Mutating a nanobody against a bacterial RibD domain-containing protein

Target, a bacterial RibD domain-containing protein: MSRVVCHQSTSLDGFSAGPEQTLDTPMGTGDVRRLHQWMFRADEPGHEADAAWRAGLLGPIGAVVMGRNMFGPVRGAWPDESWRGWWGEEPPYHAPVFVLTHHERAPLETTGTTFHFVTEGFDAAFARAREAAGDGDVRIAGGASTVRQALERDLVDDLFLDVSPFLLGAGERLFDGLTGFTLTPVEVVHSPLATHVHYSR

Starting nanobody (VHH): EVQLVESGGGLVQPGGSLRLSCTASGMGNFPYNMGWYRQAPGNQRELAATIDPSGSPNYADSVKGRFTISRDKNTVYLQMNSLKPEDTAVYYCHLALPLSLGAFLIYWGQGTQVTVSS

The predicted pose of the binder on its target:
Amino acid sequence: MSRVVCHQSTSLDGFSAGPEQTLDTPMGTGDVRRLHQWMFRADEPGHEADAAWRAGLLGPIGAVVMGRNMFGPVRGAWPDESWRGWWGEEPPYHAPVFVLTHHERAPLETTGTTFHFVTEGFDAAFARAREAAGDGDVRIAGGASTVRQALERDLVDDLFLDVSPFLLGAGERLFDGLTGFTLTPVEVVHSPLATHVHYSR
Amino acid sequence: EVQLVESGGGLVQPGGSLRLSCTASGMGNFPYNMGWYRQAPGNQRELAATIDPSGSPNYADSVKGRFTISRDKNTVYLQMNSLKPEDTAVYYCHLALPLSLGAFLIYWGQGTQVTVSS
């Protein structure tokens, strides 16, 4: 059965990004690098729990839905379609990716991944992703707005959270304004840098 | 830790040239984007040029044709030609490291003053 999977890293006080997110600072201002040190440093000695967690999250997927700033640093019209996204020629997805944007662009083919640019909103992108995924899972990637849209619609079957033990104090509180859904805790692990939790439907 | 070491900058007359460099270390095996942003007094920081992991450049309209960004592995260069007084700003090296699963690490250099004055 195809499942909808969402992964997010947050501060202890629940922020997944700082305030004033822009294309040059896609995570916002403040001490936001601490949100993802667990992933960045996962290959260092003593961080084996982080490495195992990251590896489990990178398993095969059928399709991805993401916001535009996860694709690249430029907003607005597409001034240079030769830009191939943050990862260049070999993005890590190996599955169709549906990018939420307000500006039309022809699909971009890279090694193992085709990016489709969807201007019709989250529901259209998700429907296309589910169809493309077939029996495979659909991953809801960031940012917080994309994740909230999936949560608002009660679409998420598996929620993975990495909670870093610091207070960010401002920004995008991941679950702000959301109510009315319940998931079951399945697994909790920890490292020096984060507590990792898997919630399932 | 990612570190950015900037060099270049200074005072130059209009029409002159400068070359900025920024060397990055500590990115592990992650692909990364580098670039230059600039901030004049009283203004917001704005893009000047970026270069992606594959070496493809992108320029702000205000510098296109006058500035050239290039990359040699972990060092990025900004060749600034035909400089004008309006290019006066602090220039910041910028590194964006898009991690797997939708995360980003963003790093800024200390900034290098470029002054174009008679």

Residues are numbered sequentially along each chain, not by an antibody scheme. All structures and binding effects described here were computed, and none was measured.

The site on the target combined helical residues, including Arg33, His36, Met39, Phe40, Arg54, Leu57 and Leu58, with loops bearing Asp24, Pro26, Trp86 and Trp87. The starting nanobody covered it mainly with a hydrophobic CDR3, helped by CDR1, CDR2 and the framework. Each candidate was compared with the best design so far, called the reference, which was initially the starting sequence.

1. Tyrosine in place of Ser100, isoleucine in place of Leu101 and lysine in place of Tyr107, all in CDR3, decreased predicted affinity sharply. Ser100 had only grazed the target, but Leu101 had rested against target His7, Met39, Leu57 and Leu58, and Tyr107 against target Arg33. No reliable pose emerged. Altered branching at 101 or a positive charge beside the arginine may have contributed.

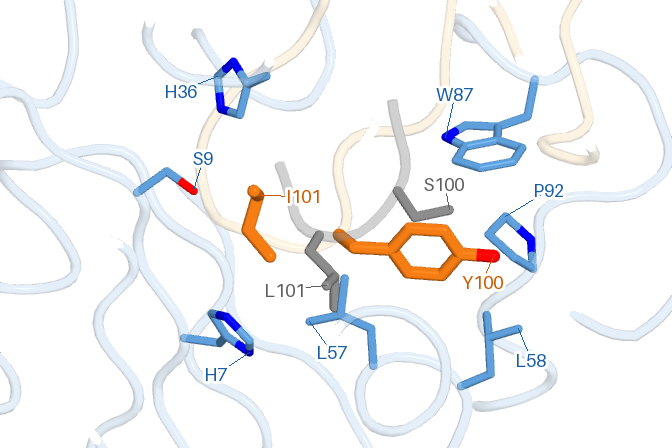
Isoleucine at 101 and tyrosine at 100 near target His7, Leu57 and Leu58, with old side chains gray, new ones orange and target residues blue. Here and below, any dashes link polar atoms that lie close in one sampled model; the description keeps to bonds found in a majority of the models.

2. The next candidate carried leucine in place of Asn33 in CDR1, with glycine in place of Pro98 and alanine in place of Leu105 in CDR3. It was computed to be highly unfavorable. The nanobody's Asn33 had hydrogen-bonded to the backbone of target Trp86, Pro98 had lain against target Trp86 and Trp87, and Leu105 against target Arg33 and Phe40. Removing a polar group and so much packing surface plausibly explained why no convincing complex was found.

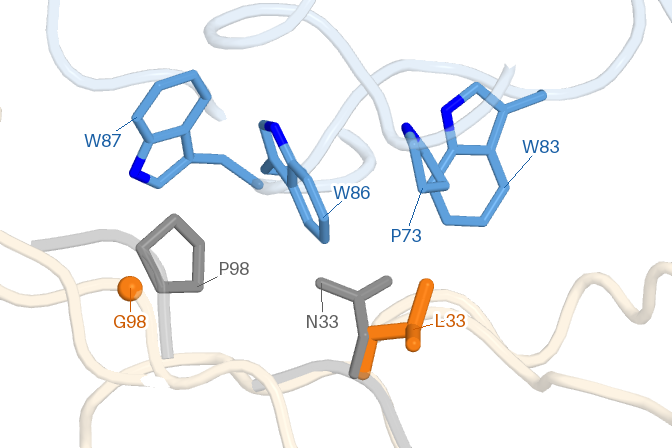
Leucine at 33 and glycine at 98, overlaid on the reference pose near target Trp86 and Trp87.

3. With arginine in place of Leu101 and methionine in place of Leu105, predicted affinity fell steeply. Both leucines had touched hydrophobic target side chains, and their replacements could not be placed with confidence. Burying a charge near target Leu57 and Leu58 would be costly, although the methionine may have shared the blame.

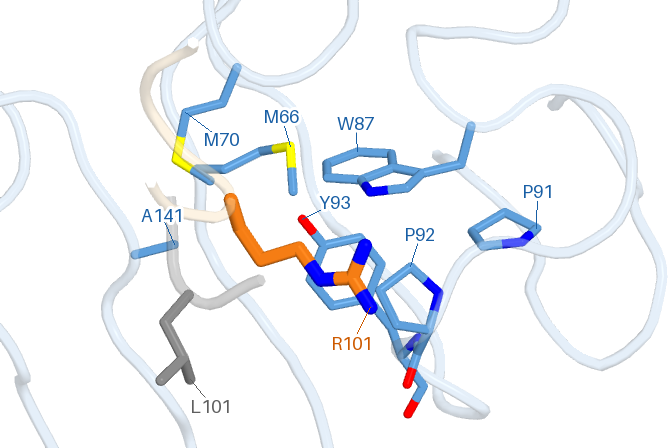
Arginine at 101, overlaid on the reference pose near target Met66, Met70 and Tyr93.

4. Tyrosine in place of Leu97 and histidine in place of Tyr107 were together computed to be strongly unfavorable. In CDR3, Leu97 had leaned on target Phe40 and Tyr107 on target Arg33. The pose became uncertain, so crowding by the larger ring at 97 and lost coverage by the smaller one at 107 remained only possibilities.

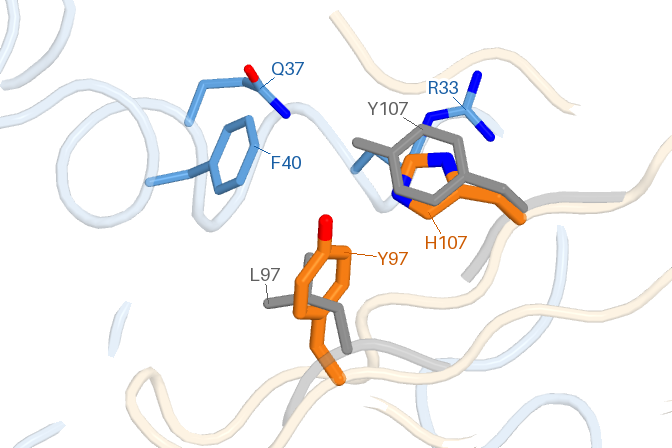
Tyrosine at 97 and histidine at 107, overlaid on the reference pose near target Arg33 and Phe40.

5. Predicted affinity was essentially unchanged by threonine in place of Ser100 and methionine in place of Phe104. Thr100 reached target Tyr93, while Met104 kept the phenylalanine's contacts with target Met70 and Trp86 but gave up Pro26 and Met27. The nanobody shifted, bringing its Phe30 against target Met39 and Arg54 and losing contacts with target Asp24. Gains and losses apparently balanced, and the reference was retained.

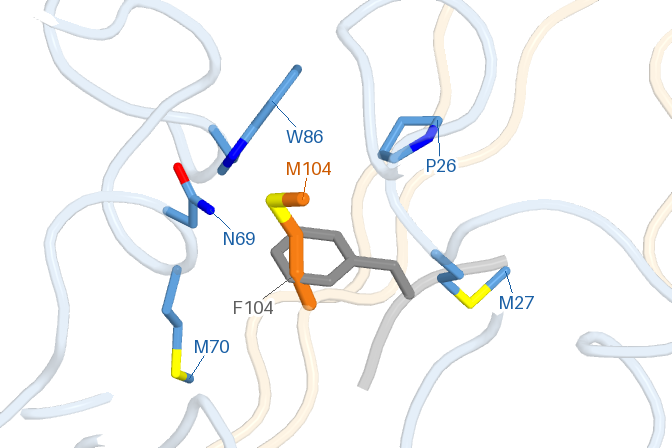
Methionine at 104 near target Pro26, Met70 and Trp86.

6. A large decrease in predicted affinity followed lysine in place of Leu97 and alanine in place of Tyr107. No dependable pose was obtained. The lysine introduced charge where leucine had met target Phe40, and alanine offered little surface to target Arg33. As in candidate 4, the two positions could not be judged separately.

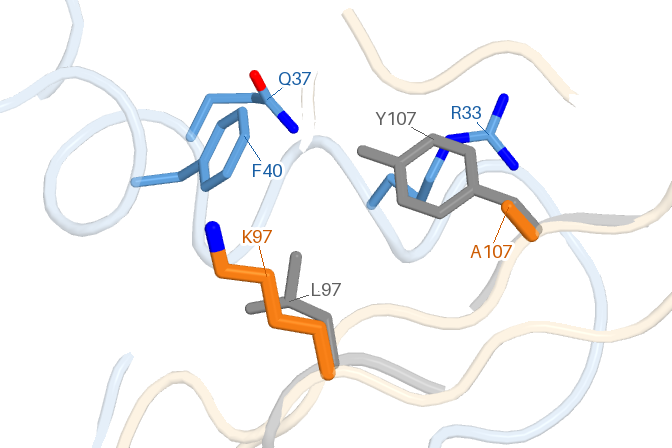
Lysine at 97 and alanine at 107, overlaid on the reference pose near target Arg33 and Phe40.

7. Tyrosine in place of His94 and arginine in place of Ile106, both in CDR3, were computed to be very unfavorable. His94 had hydrogen-bonded to the backbone of target Asp24. Ile106 had touched target Pro26 and bonded through its backbone to target Arg33. The larger replacements may have fitted poorly against this target loop, but no trustworthy pose was available to show it.

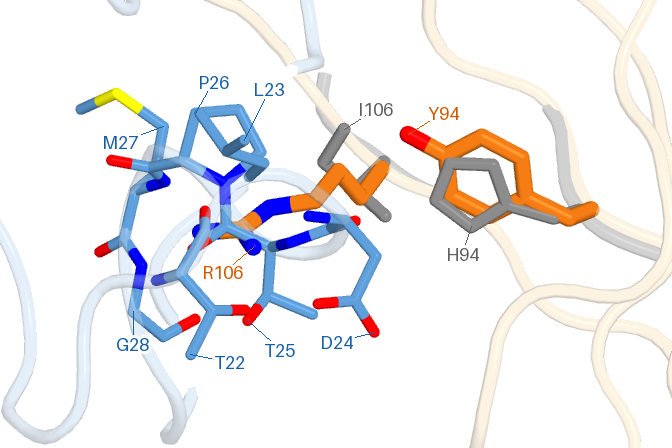
Tyrosine at 94 and arginine at 106, overlaid on the reference pose near target Asp24 and Pro26.

8. Isoleucine in place of Pro98, together with proline in place of Tyr107, decreased predicted affinity. In a shifted pose, Ile98 met target Leu58, Trp87 and Pro92, but lacked the proline's contact with Trp86 and its backbone hydrogen bond to Trp87. Pro107 scarcely reached target Arg33. The new hydrophobic contacts seemingly did not repay these losses.

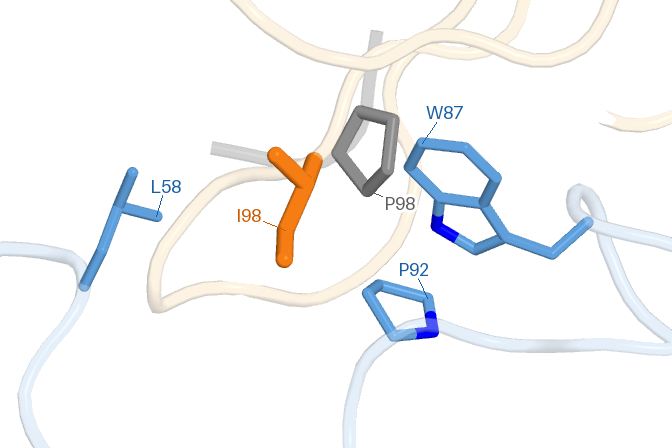
Isoleucine at 98 near target Leu58, Trp87 and Pro92, with the old nanobody overlaid on the new pose.

9. Tyrosine in place of Pro98, serine in place of Ala103 and valine in place of Leu105 proved unfavorable in the calculation. The pose moved, and Tyr98 lay against target Trp87 and Pro92, away from Trp86. Ala103 had packed against target His36 and Met39, whereas serine only brushed His36 and Met70. Val105 touched target His36 instead of Arg33 and Phe40. Poorer nonpolar coverage of these helical residues was one likely cost.

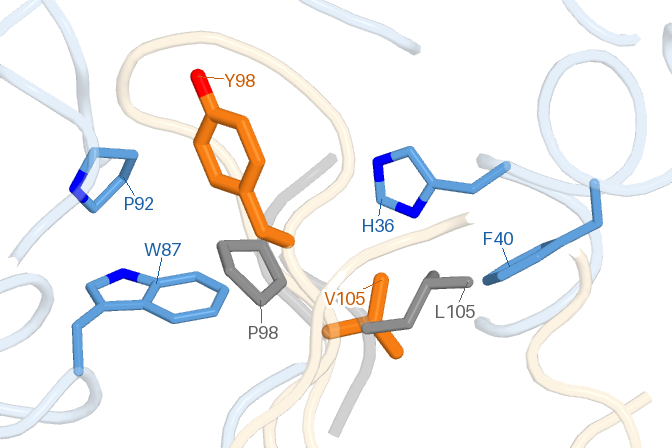
Tyrosine at 98 and valine at 105 near target His36, Phe40 and Trp87, with the old nanobody overlaid on the new pose.

10. Serine in place of Pro53 in CDR2, proline in place of Ala103 and leucine in place of Ile106 lowered predicted affinity. As the nanobody shifted, position 53 lost target Trp86 and Trp87, and position 103 lost target His36 and Met39. Leu106 touched target Pro26 and Trp86 but lacked the backbone bond to Arg33. The added tryptophan contact apparently could not compensate.

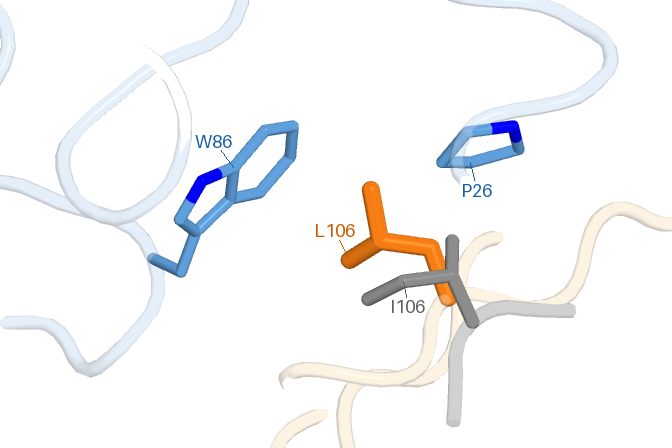
Leucine at 106 near target Pro26 and Trp86, with the old nanobody overlaid on the new pose.

11. Predicted affinity dropped greatly with tryptophan in place of Leu101 and isoleucine in place of Leu105. No credible pose remained, although both replacements were hydrophobic. With candidates 1 and 3, this suggested that shape mattered as well as hydrophobicity around target Leu57 and Leu58, though position 101 was never mutated alone.

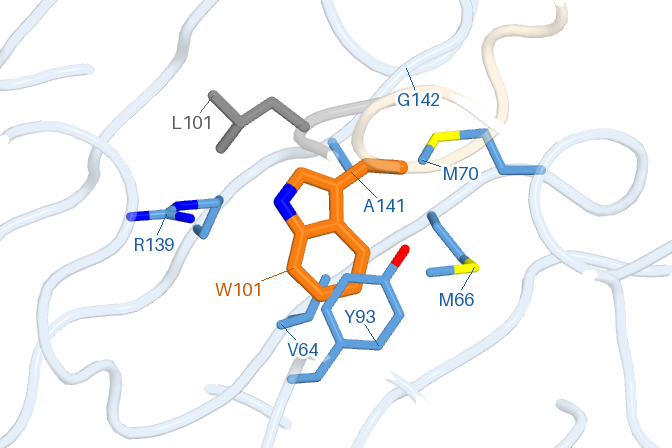
Tryptophan at 101, overlaid on the reference pose near target Met66, Tyr93 and Arg139.

12. Tyrosine in place of Phe30 in CDR1 and glutamate in place of Ser100 increased predicted affinity. Tyr30 preserved the ring contact with target Phe40 and added hydrogen bonds to target Arg54 and the backbone of Met39. Where serine had contributed little, Glu100 lay against target Arg54 and Leu58 and formed a salt bridge with the arginine. Giving that charge polar partners probably outweighed lost contacts with target Trp83, Asp24 and Thr25. Both mutations were carried forward as the new reference.

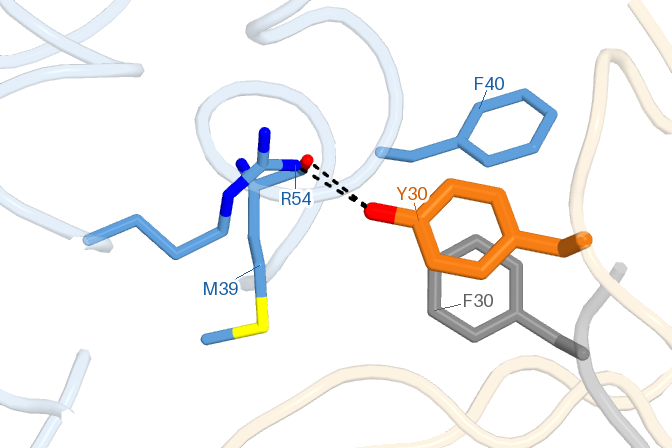
Tyrosine at 30 near target Met39, Phe40 and Arg54.

13. Arginine in place of Glu100 and phenylalanine in place of Leu105 were computed to be severely unfavorable, and the pose could not be determined with confidence. The first mutation put a like charge where glutamate had paired with target Arg54. Repulsion was a reasonable explanation, but the bulkier ring at 105 could also have interfered near target Phe40.

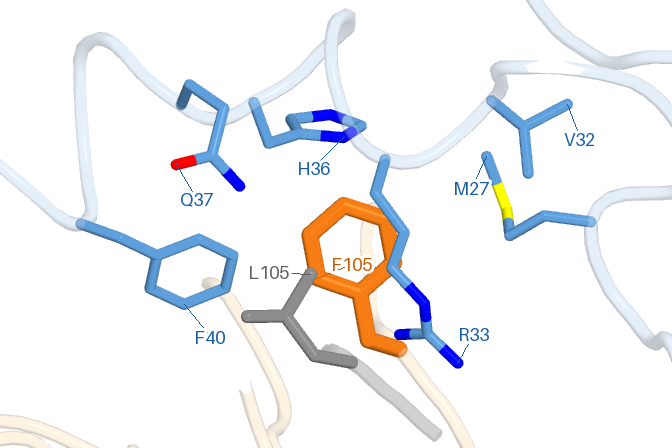
Phenylalanine at 105 near target Arg33, His36 and Phe40.

14. Isoleucine in place of Leu99 and valine in place of Ile106 caused a large fall in predicted affinity. Ile99 kept the leucine's contacts with target Met39 and Phe40. Val106 retained target Pro26, lost Trp86 and gained a backbone bond to Arg33, while the nanobody's Glu100 stopped packing against target Arg54. These modest differences did not readily explain so large an effect.

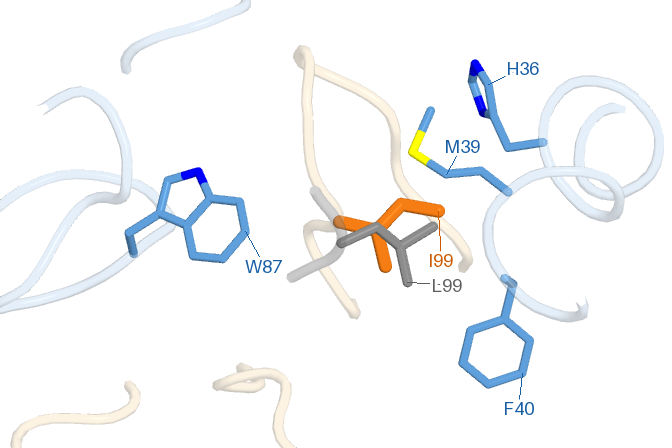
Isoleucine at 99 near target Met39 and Phe40.

15. For isoleucine in place of Pro98 and lysine in place of Tyr107, the computed effect was strongly unfavorable. The nanobody adopted a different pose, with position 98 moving from target Trp87 to His36, Met39 and Phe40. Lys107 made no lasting contact, consistent with a positive side chain being a poor substitute for a ring beside target Arg33.

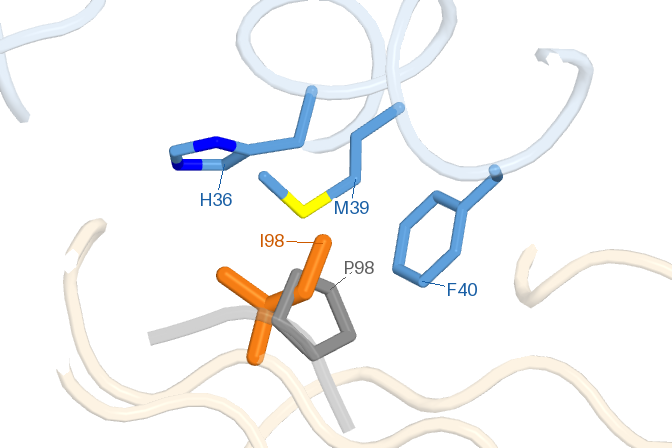
Isoleucine at 98 near target His36, Met39 and Phe40, with the old nanobody overlaid on the new pose.

16. Predicted affinity rose with proline in place of Tyr32 in CDR1, leucine in place of Ala96 and tryptophan in place of Tyr107. Position 32 had no persistent target contact before or after. Leu96 reached target Pro26 and Trp86, whereas alanine had lacked a stable contact in the reference. Trp107 stayed against target Arg33, and the nanobody's His94 regained its bond to the backbone of target Asp24. A broad aromatic face may have suited the arginine better than the smaller or charged residues tried earlier, although credit could not be divided. This candidate became the reference.

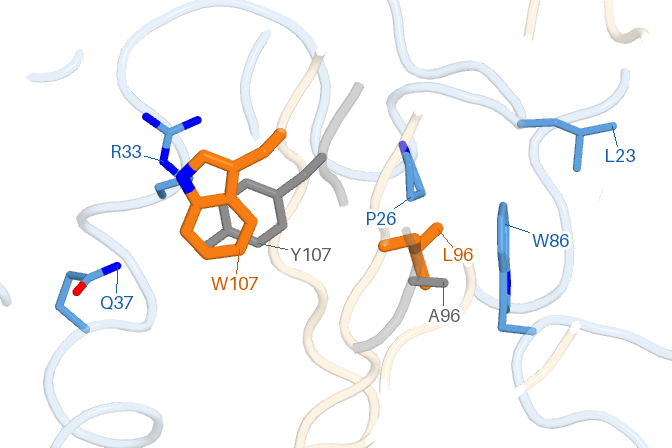
Leucine at 96 and tryptophan at 107 near target Pro26, Arg33 and Trp86.

17. Lysine in place of Pro98 and valine in place of Ala103 were computed to be favorable. Lys98 kept the packing against target Trp87 and added a hydrogen bond to its backbone, for which an amino group is well suited. Val103 extended the alanine's contact with target His36 to Met39, presumably filling more space. Elsewhere, the nanobody's Asn29 bonded to target Asp43, and its Arg45 met target Asp24 as His94 and Tyr37 let go of it. Both mutations joined the reference.

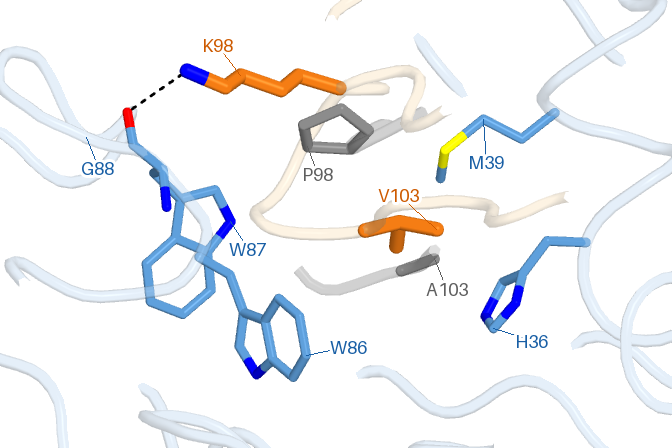
Lysine at 98 and valine at 103 near target His36, Met39 and Trp87.

18. Glutamine in place of Tyr30 and aspartate in place of Leu105 decreased predicted affinity greatly. Asp105 stayed against target Phe40 and formed a salt bridge with target Arg33. Gln30, however, hardly reached target Phe40 and lost the hydrogen bond to target Arg54, and the bond from nanobody Asn29 to target Asp43 disappeared. The new ion pair apparently could not offset weaker CDR1 contacts and a charge beside an aromatic surface.

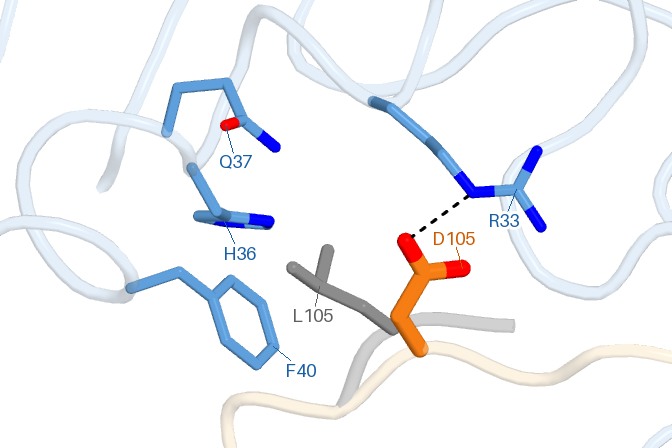
Aspartate at 105 near target Arg33 and Phe40.

The best design was candidate 17, which combined Tyr30, Pro32, Leu96, Lys98, Glu100, Val103 and Trp107. Its interface was modelled with confidence, and its predicted affinity was far higher than that of the starting nanobody.

Final nanobody: EVQLVESGGGLVQPGGSLRLSCTASGMGNYPPNMGWYRQAPGNQRELAATIDPSGSPNYADSVKGRFTISRDKNTVYLQMNSLKPEDTAVYYCHLLLKLELGVFLIWWGQGTQVTVSS

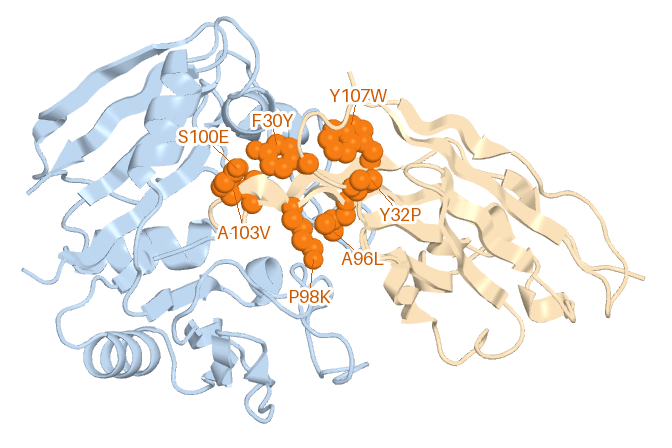
The final complex, with the target pale blue, the nanobody pale orange and side chains differing from the start as orange spheres.

Against this target, the predictions favored a hydrophobic CDR3 with well-placed polar partners around it. Leucines at nanobody positions 97, 99 and 105 covered target Phe40, and Leu101 met target Leu57 and Leu58. Valine suited position 103 against target His36 and Met39. Phe104 and Ile106 covered target Pro26 and Trp86, although methionine at 104 was tolerated in one candidate. Around this core, the favored residues were tyrosine at 30 and glutamate at 100 for target Arg54, lysine at 98 for the backbone of target Trp87, and tryptophan at 107 for target Arg33.

The predictions disfavored candidates with charges in place of the CDR3 leucines, positive residues at 100 or 107, or a lost aromatic ring at 30 or 107. Even conservative replacements of those leucines appeared only in candidates with lower predicted affinity. Because mutations always came in groups, these preferences were firmer for the combinations than for any single residue.